# Mutating a Minibinder Against a Polymerase Nucleotidyl Transferase Domain-Containing Protein

The target is a bacterial polymerase nucleotidyl transferase domain-containing protein.

Target sequence: MPNIQLIIKAIRETLNPKKIILFGSYSRGEQKKDSDIDLAVIRKSPYKLGQRAKVSRYLINVGYDWEISPDIHIFSEKEFNNRLKNNSLFIREIMKGKTVYAV

Starting minibinder: NKRLRRIRERVKKGLKELEKLVEKKPPSKERDVLLKLIRKLKRKVKDPSESAAKGRHQFDQIREFYRSVAGTKEEFEAVAAAFAQQ

Predicted structure:
């Protein structure tokens, strides 16, 4: 996935992540032409409004091709673990994904 | 499901309003990307097999990006003026 490397770099430069997980259809090889690239971003600090927009601005500045858009879900470690303990189906789907960056 | 239908209708309405606001912006790469994302999501939310929660999440991402378009002084002033009339 050549475009995912630009997305990973954008997230690293703007969100200081602990871990990035590729999940959903792209992780399973089941993507369609209109599928987004689903990424979970786990970081120490909680999500703040506007953080996803920083990723988008970075991607525009580096010439990312928006035919395939990223769908970015940001969690603190605390929020992620709490939802996992509460049997969130969404968090379990993320856990089936592929870690594409970790510190 | 009444809750899921309500979510989809809010997203549809929000996308229509947001598209009008973005179309009034001066040409820019950000405007082109926003319109592409809005129009893609408008098509997806018409499909009842698509998740309402995912549609809401994608709409929130687009709204966040829209707000960031006013990051420069010139863009912020133009966007704020246009939206004050909405």
């Amino acid at each position: 996935m050549p475009n995912i490397q630009l997305i990973i770099k954008a997230i690293r430069e703007t969100l200081n992540p602990k871990k990035i997980i590729l999940f959903g259809s792209y992780s399973r090889g089941e993507q369609k032409k209109d599928s987004d690239i689903d990424l979970a971003v786990i970081r120490k600090s909680p999500y703040k409004l506007g953080q996803r927009a920083k990723v988008s601005r970075y991607l525009i500045n580096v010439g990312y091709d928006w035919e395939i858009s990223p769908d970015i879900h940001i969690f603190s470690e605390k929020e992620f673990n709490n939802r996992l303990k509460n049997n969130s189906l969404f968090i379990r789907e993320i856990m089936k994904g592929k870690t594409v960056y970790a510190v | 499901n009444k809750r899921l239908r309500r979510i989809r209708e809010r997203v549809k309405k929000g996308l229509k309003e947001l598209e009008k606001l973005v179309e009034k912006k001066p040409p820019s790469k950000e405007r082109d990307v926003l319109l592409k994302l809005i129009r893609k999501l408008k098509r997806k939310v018409k499909d009842p097999s698509e998740s309402a929660a995912k549609g809401r999440h994608q709409f929130d991402q687009i709204r966040e990006f829209y707000r960031s378009v006013a990051g420069t002084k010139e863009e912020f002033e133009a966007v704020a003026a246009a939206f004050a009339q909405q």

All structures and effects below are computed, not measured: each effect rests on how a structure prediction model scores the modelled interface.

1. The first mutant changes one loop residue of the starting design, T72->P. It is expected to help, and P72 is carried forward into the running best. Neither the old threonine nor the new proline has a steady contact with the target, so the interface doesn't explain the gain. One possibility is that proline, a rigid residue, steadies the loop.

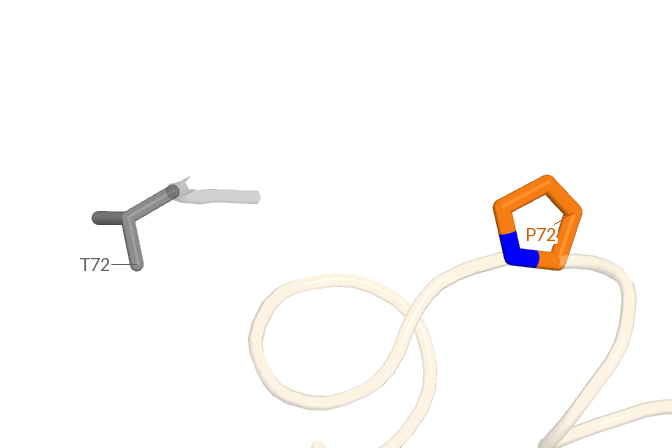
T72->P in close-up, with the old side chain in gray and the new one in orange; no target residue is close enough to be drawn. Only one of the repeated predictions is pictured each time, with dashes for its possible hydrogen bonds; only those that persist from model to model count as bonds in the text.

2. The next mutant combines E30->A + K40->S + D60->Y + F65->A, all on the binder's two interface helices. Together they are expected to hurt badly, and the running best stays as it was. The model no longer places the binder with confidence, so new contacts can't be read. Before the change, K40 pairs with the target's acidic D36 and also contacts D34, while F65 packs against S56 and I60. Losing a positive charge and a large aromatic group probably weakens both areas, though the mutations aren't separated.

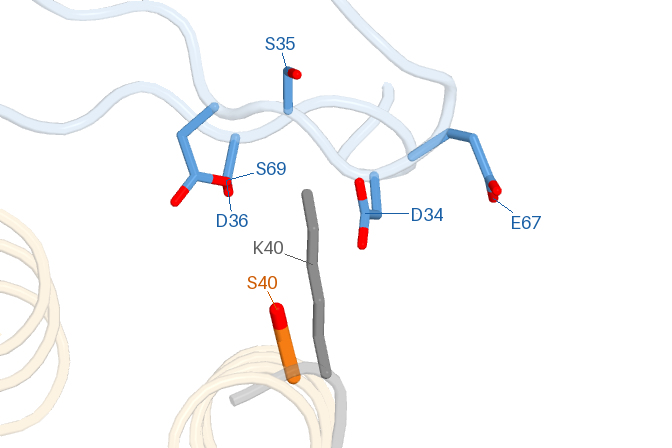
K40->S, laid onto the earlier design's pose, near target residues D34, S35, D36, E67 and S69.

3. Q58->K + D60->E alters two positions on helix 3. The pair is expected to make almost no difference, and neither mutation is kept. Q58 hydrogen-bonds to the target's D36 and D71. K58 instead forms a salt bridge with D36 and hydrogen bonds to S69 and the backbone of P70. D60 lies near R52 without a firm contact, and E60 makes none. The new charge pairing at 58 probably just replaces what the glutamine's hydrogen bonds provided.

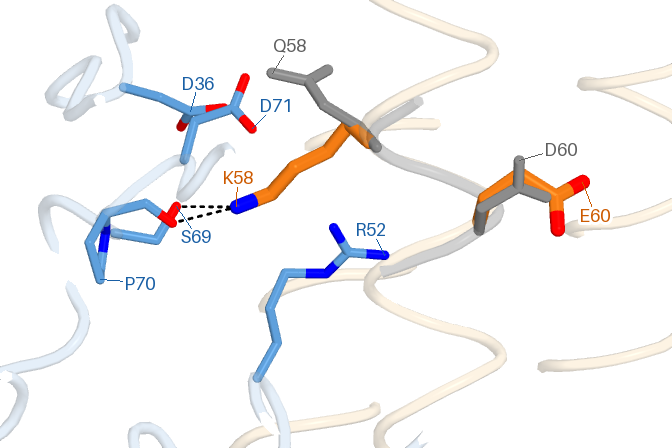
Q58->K and D60->E near target residues D36, R52, S69, P70 and D71.

4. Q58->N + A82->L pairs a shorter side chain at the interface with a larger one on helix 4, away from the target. This mutant is expected to help, and both mutations join the running best. N58 stays near the target's D36 and D71 but holds neither firmly. Around it, K54 gains a salt bridge with D71, R43 gains one with D34, and K40 now reaches S69 rather than D34. The smaller asparagine may leave these basic neighbors more room, but L82 could also contribute.

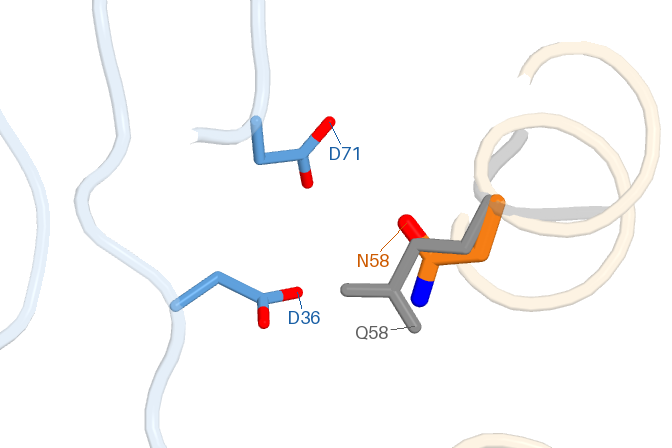
Q58->N near target residues D36 and D71.

5. K29->V + R43->K + K44->G changes three positions along helix 2. The outcome is expected to be about level with the running best, so none is adopted. V29 still packs on the target's I60, and K43 keeps the salt bridge to D34 that R43 made. G44 has no side chain to replace K44's salt bridge with D36, and K54 loses its pairing with D38. Keeping a greasy contact at 29 and a positive charge at 43 may offset those losses.

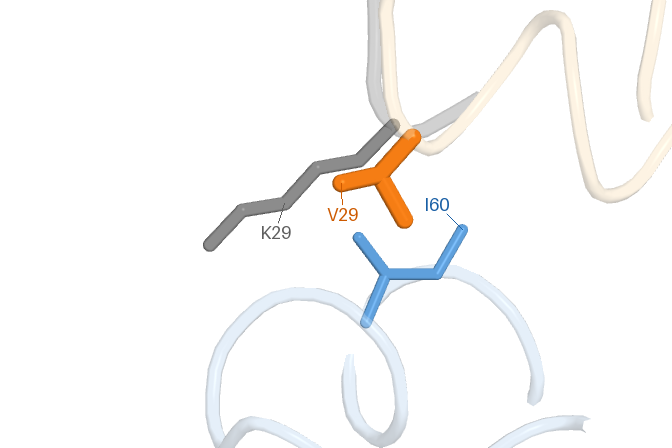
K29->V near target residue I60.

6. G55->A + A70->G + L82->A + F83->L touches helix 3, a loop and helix 4. The combination is expected to hurt badly and is dropped. None of these residues has a steady target contact before or after. The only recorded loss is the hydrogen bond from H57 to the backbone of the target's I72, which seems too little to explain so large a drop. The cause may lie in the binder's own fold.

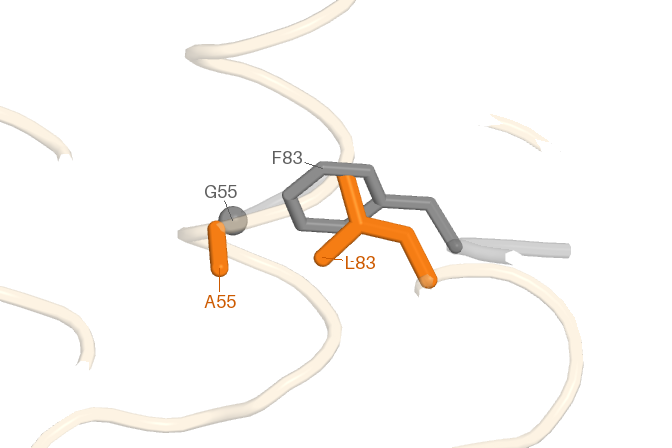
G55->A and F83->L, with no target residue close enough to be drawn.

7. G55->A + K73->T + L82->A + F83->L repeats three of those mutations and replaces the loop change with one on helix 4. It is expected to hurt, though less severely, and the running best stands. Again, no mutated residue touches the target. Elsewhere, Q61 gains contacts with R52 and D71, while K54 loses its salt bridge with D71 and H57 its hydrogen bond to R52. With gains and losses this mixed, the contacts don't settle the cause.

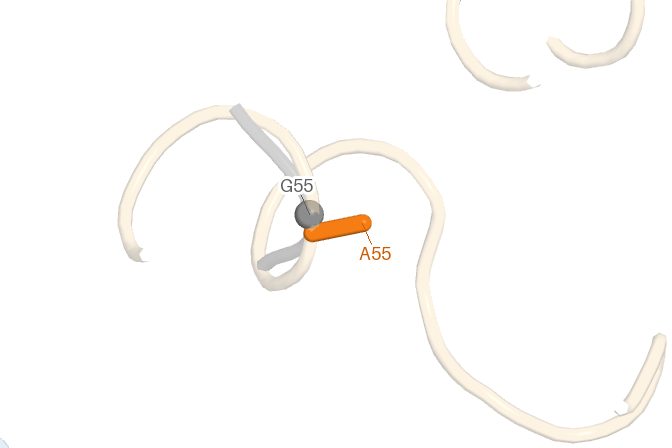
G55->A, with no target residue close enough to be drawn.

8. E30->M + V33->I puts larger greasy side chains on helix 2. The change is expected to hurt badly, and neither mutation is retained. M30 actually gains packing on the target's S56, R57 and I60, and I33 keeps V33's contacts with I60 and W66. Meanwhile K36 loses its packing on W66, and H57 loses hydrogen bonds to R52 and the backbone of I72. Replacing an acid beside the positively charged R57 with a neutral residue may be part of the problem.

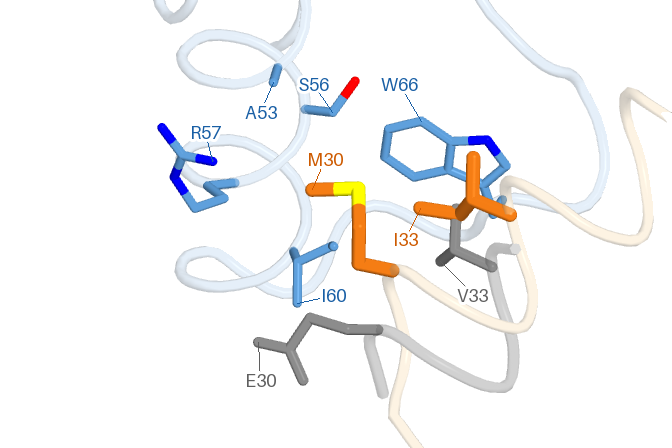
E30->M and V33->I near target residues A53, S56, R57, I60 and W66.

9. R43->L + E64->D + R67->H alters three charged positions. Together they are expected to hurt badly, and the running best is unchanged. No confident placement remains from which to read new contacts. Previously, R43 forms a salt bridge with the target's D34, and E64 forms one with R52, alongside a hydrogen bond to Y47. R67 only comes near L49. Leucine cannot pair with D34, a likely contributor, but the three effects can't be told apart.

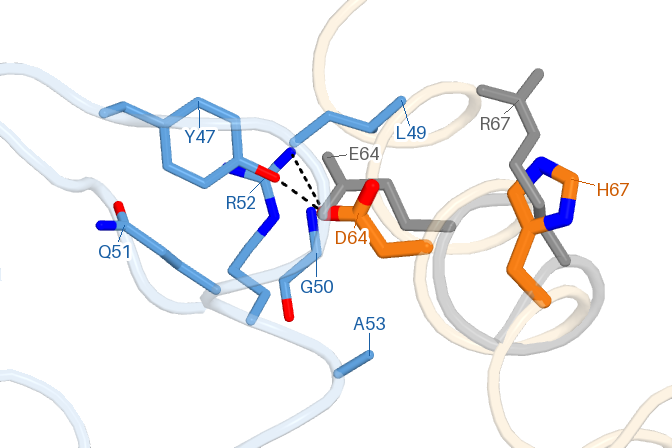
E64->D and R67->H near target residues Y47, L49, G50, Q51, R52 and A53.

10. K12->L + G55->I + F65->L + A70->G makes one change at the interface, F65->L, and three away from it. The mutant is expected to help, and all four mutations are carried forward. F65 packs on the target's A53, S56, R57 and I60, whereas L65 keeps only I60. Nearby, E30 now packs on I60, and K54 gains a salt bridge with D36. Leucine is smaller but still greasy, which may suit this surface; the other three mutations may matter as much.

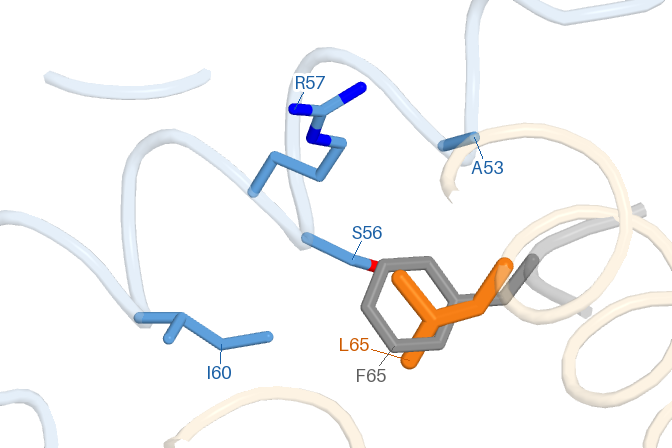
F65->L near target residues A53, S56, R57 and I60.

11. K29->Q + L37->P changes two contact positions on helix 2. This is expected to hurt badly, and both are rejected. Q29 still packs on the target's I60 and adds a hydrogen bond to its backbone. P37, however, loses L37's packing on W66, and K54 loses its salt bridge with D36. Proline commonly disrupts helices, so L37->P is the likelier culprit, although no mutant here tests it alone.

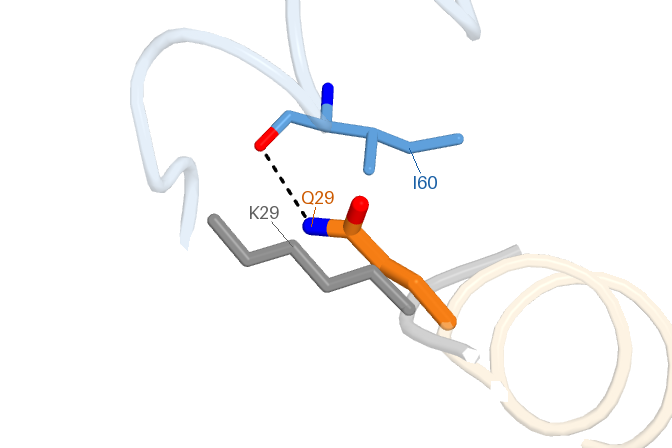
K29->Q near target residue I60.

12. K25->R is a single mutation in the loop before helix 2. It is expected to leave matters about the same, so the running best keeps K25. Neither residue has a steady target contact, and both carry a positive charge, which probably explains the small effect.

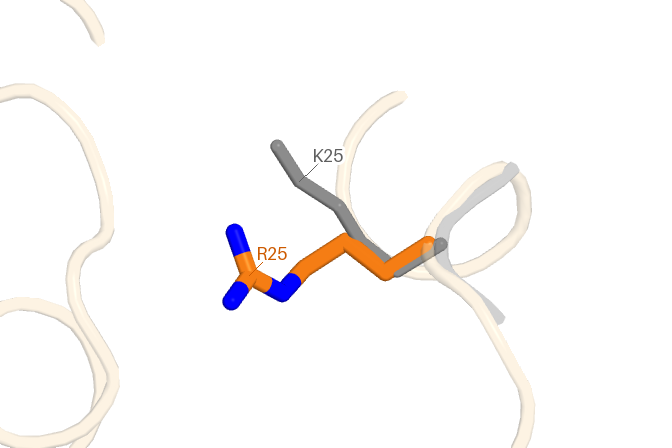
K25->R, with no target residue close enough to be drawn.

13. K40->R + N58->G + E64->H + S68->R spans both interface helices. The set is expected to hurt badly, and nothing is carried forward. R40 gains a salt bridge with the target's D36, but G58 loses N58's hydrogen bond to that residue. H64 gives up E64's salt bridge with R52. S68 made a hydrogen bond to R57 through its own backbone; R68 instead brings a second positive charge close to R57. That repulsion may contribute, but the mutations remain entangled.

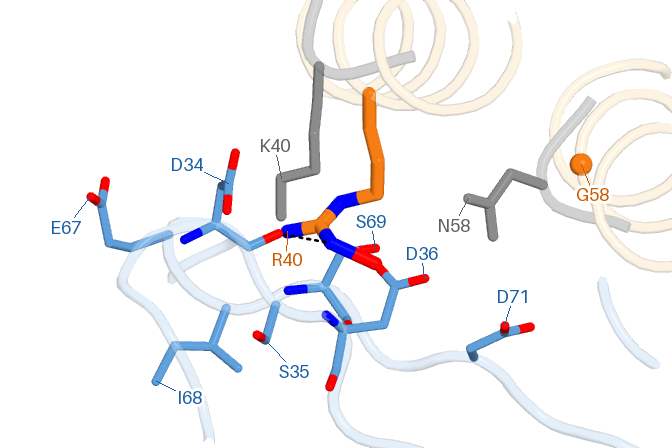
K40->R and N58->G near target residues D34, S35, D36, E67, I68, S69 and D71.

14. V33->M + H57->D + D60->E + L65->I changes four more positions on those helices. They are expected to hurt badly, and the running best is kept. The modelled placement is again too uncertain to interpret. Before the change, H57 hydrogen-bonds to the target's R52 and D71 and packs on H73, while V33 and L65 both pack on I60. D57 would put a negative charge near the acidic D71, a plausible but unisolated cause.

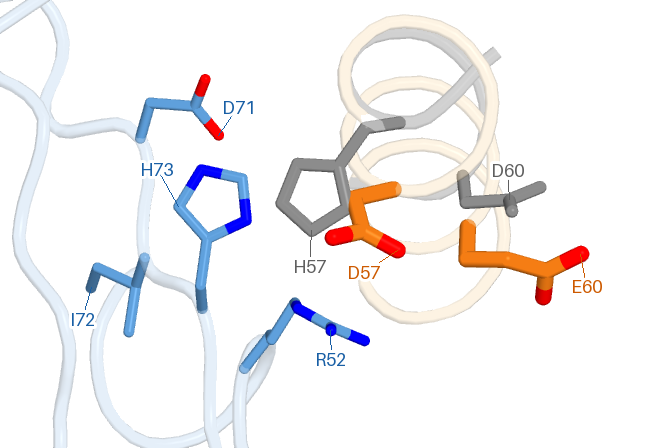
H57->D and D60->E near target residues R52, D71, I72 and H73.

15. K25->R + E64->G + F83->L returns to two mutations seen earlier and adds a glycine on helix 3. The trio is expected to help, and all three enter the running best. This is surprising at the interface: E64's salt bridge with the target's R52 and its hydrogen bond to Y47 disappear, leaving G64 merely near A53. Elsewhere, E30 gains a salt bridge with R57. The contacts don't clearly explain the gain, nor show which mutation brings it.

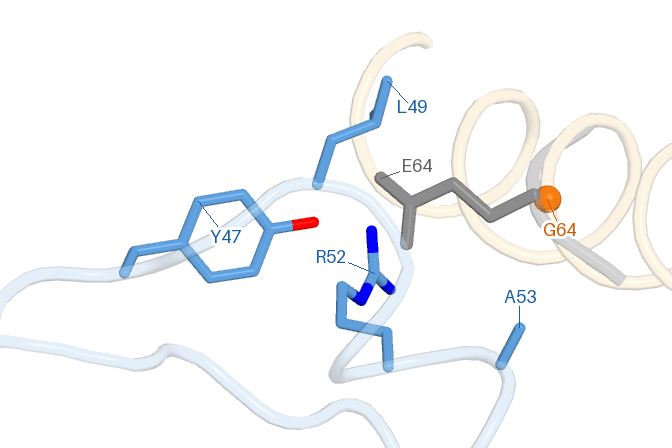
E64->G near target residues Y47, L49, R52 and A53.

16. L37->Y is a single mutation at the center of helix 2. It is expected to hurt badly, and L37 stays. Y37 still packs on the target's W66 and gains contacts with S69 and the backbone of P70. Yet E30 loses its salt bridge with R57, and K36 loses its own with E67. The bulkier side chain may disturb its neighbors, so its added contacts don't pay for themselves.

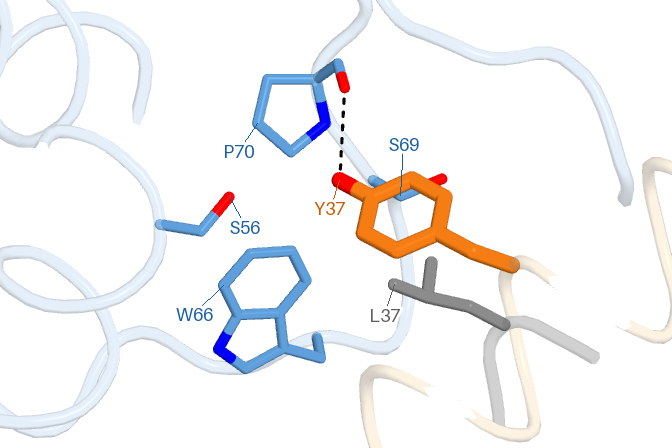
L37->Y near target residues S56, W66, S69 and P70.

17. K54->Q is another single mutation, this time on helix 3. It, too, is expected to hurt badly, and K54 remains. The lysine forms salt bridges with the target's D36, D38 and D71; the glutamine keeps only a hydrogen bond to D71. A neutral side chain cannot balance this cluster of acids, the likeliest reason for the loss.

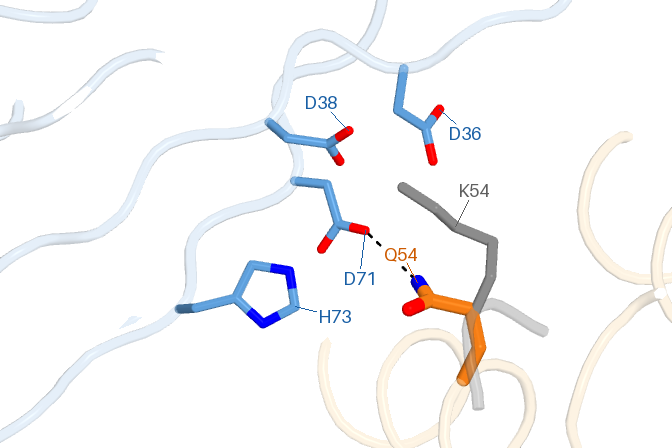
K54->Q near target residues D36, D38, D71 and H73.

The overall best is the mutant from trial 15, predicted to be far better than the starting design. It carries K12->L, K25->R, G55->I, Q58->N, E64->G, F65->L, A70->G, T72->P, A82->L and F83->L.

Final design: NKRLRRIRERVLKGLKELEKLVEKRPPSKERDVLLKLIRKLKRKVKDPSESAAKIRHNFDQIRGLYRSVGGPKEEFEAVAALLAQQ

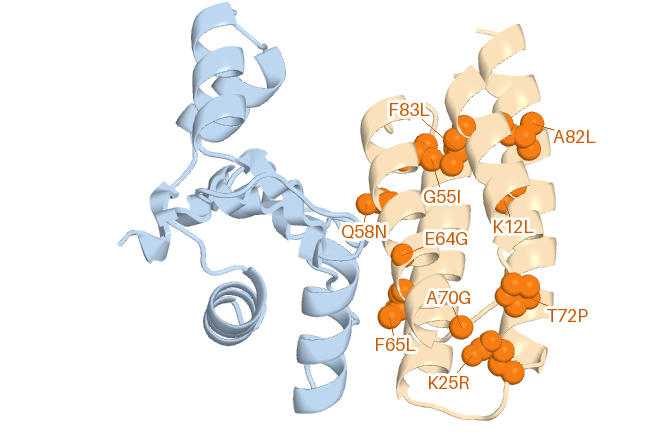
The whole final complex, with the target in pale blue, the binder in pale orange, and side chains that differ from the start shown as orange spheres.

What this target wants, as far as the predictions show, is a binder with positive charge facing its acids and compact greasy side chains facing I60 and W66. The clearest case is K54: it sits among D36, D38 and D71, and losing its charge alone is expected to be costly. On helix 2, K40, R43 and K44 serve the same acidic area. Lysine appears to work as well as arginine at 43, while K44 looks more tolerant, since a mutant with glycine there holds level.

L37 is the other firm lesson. Tyrosine alone is expected to hurt badly there, and proline appears in another poor mutant, so the predictions favor keeping leucine against W66. Position 29 tolerates valine against I60. Leucine at 65 appears in a better mutant, while alanine and isoleucine appear only in poor ones, always with other changes. An acid at 30 and a histidine at 57 look worth keeping, with less certainty.

At 58, a small polar asparagine is favored, though never tested alone. E64 shows that a visible salt bridge isn't always worth protecting. Finally, residues far from the target can matter: L82->A occurs only in mutants expected to hurt, whereas F83->L also occurs in one expected to help. The predictions favor avoiding lost charge near the acids, added positive charge near R57, and proline or extra bulk at 37.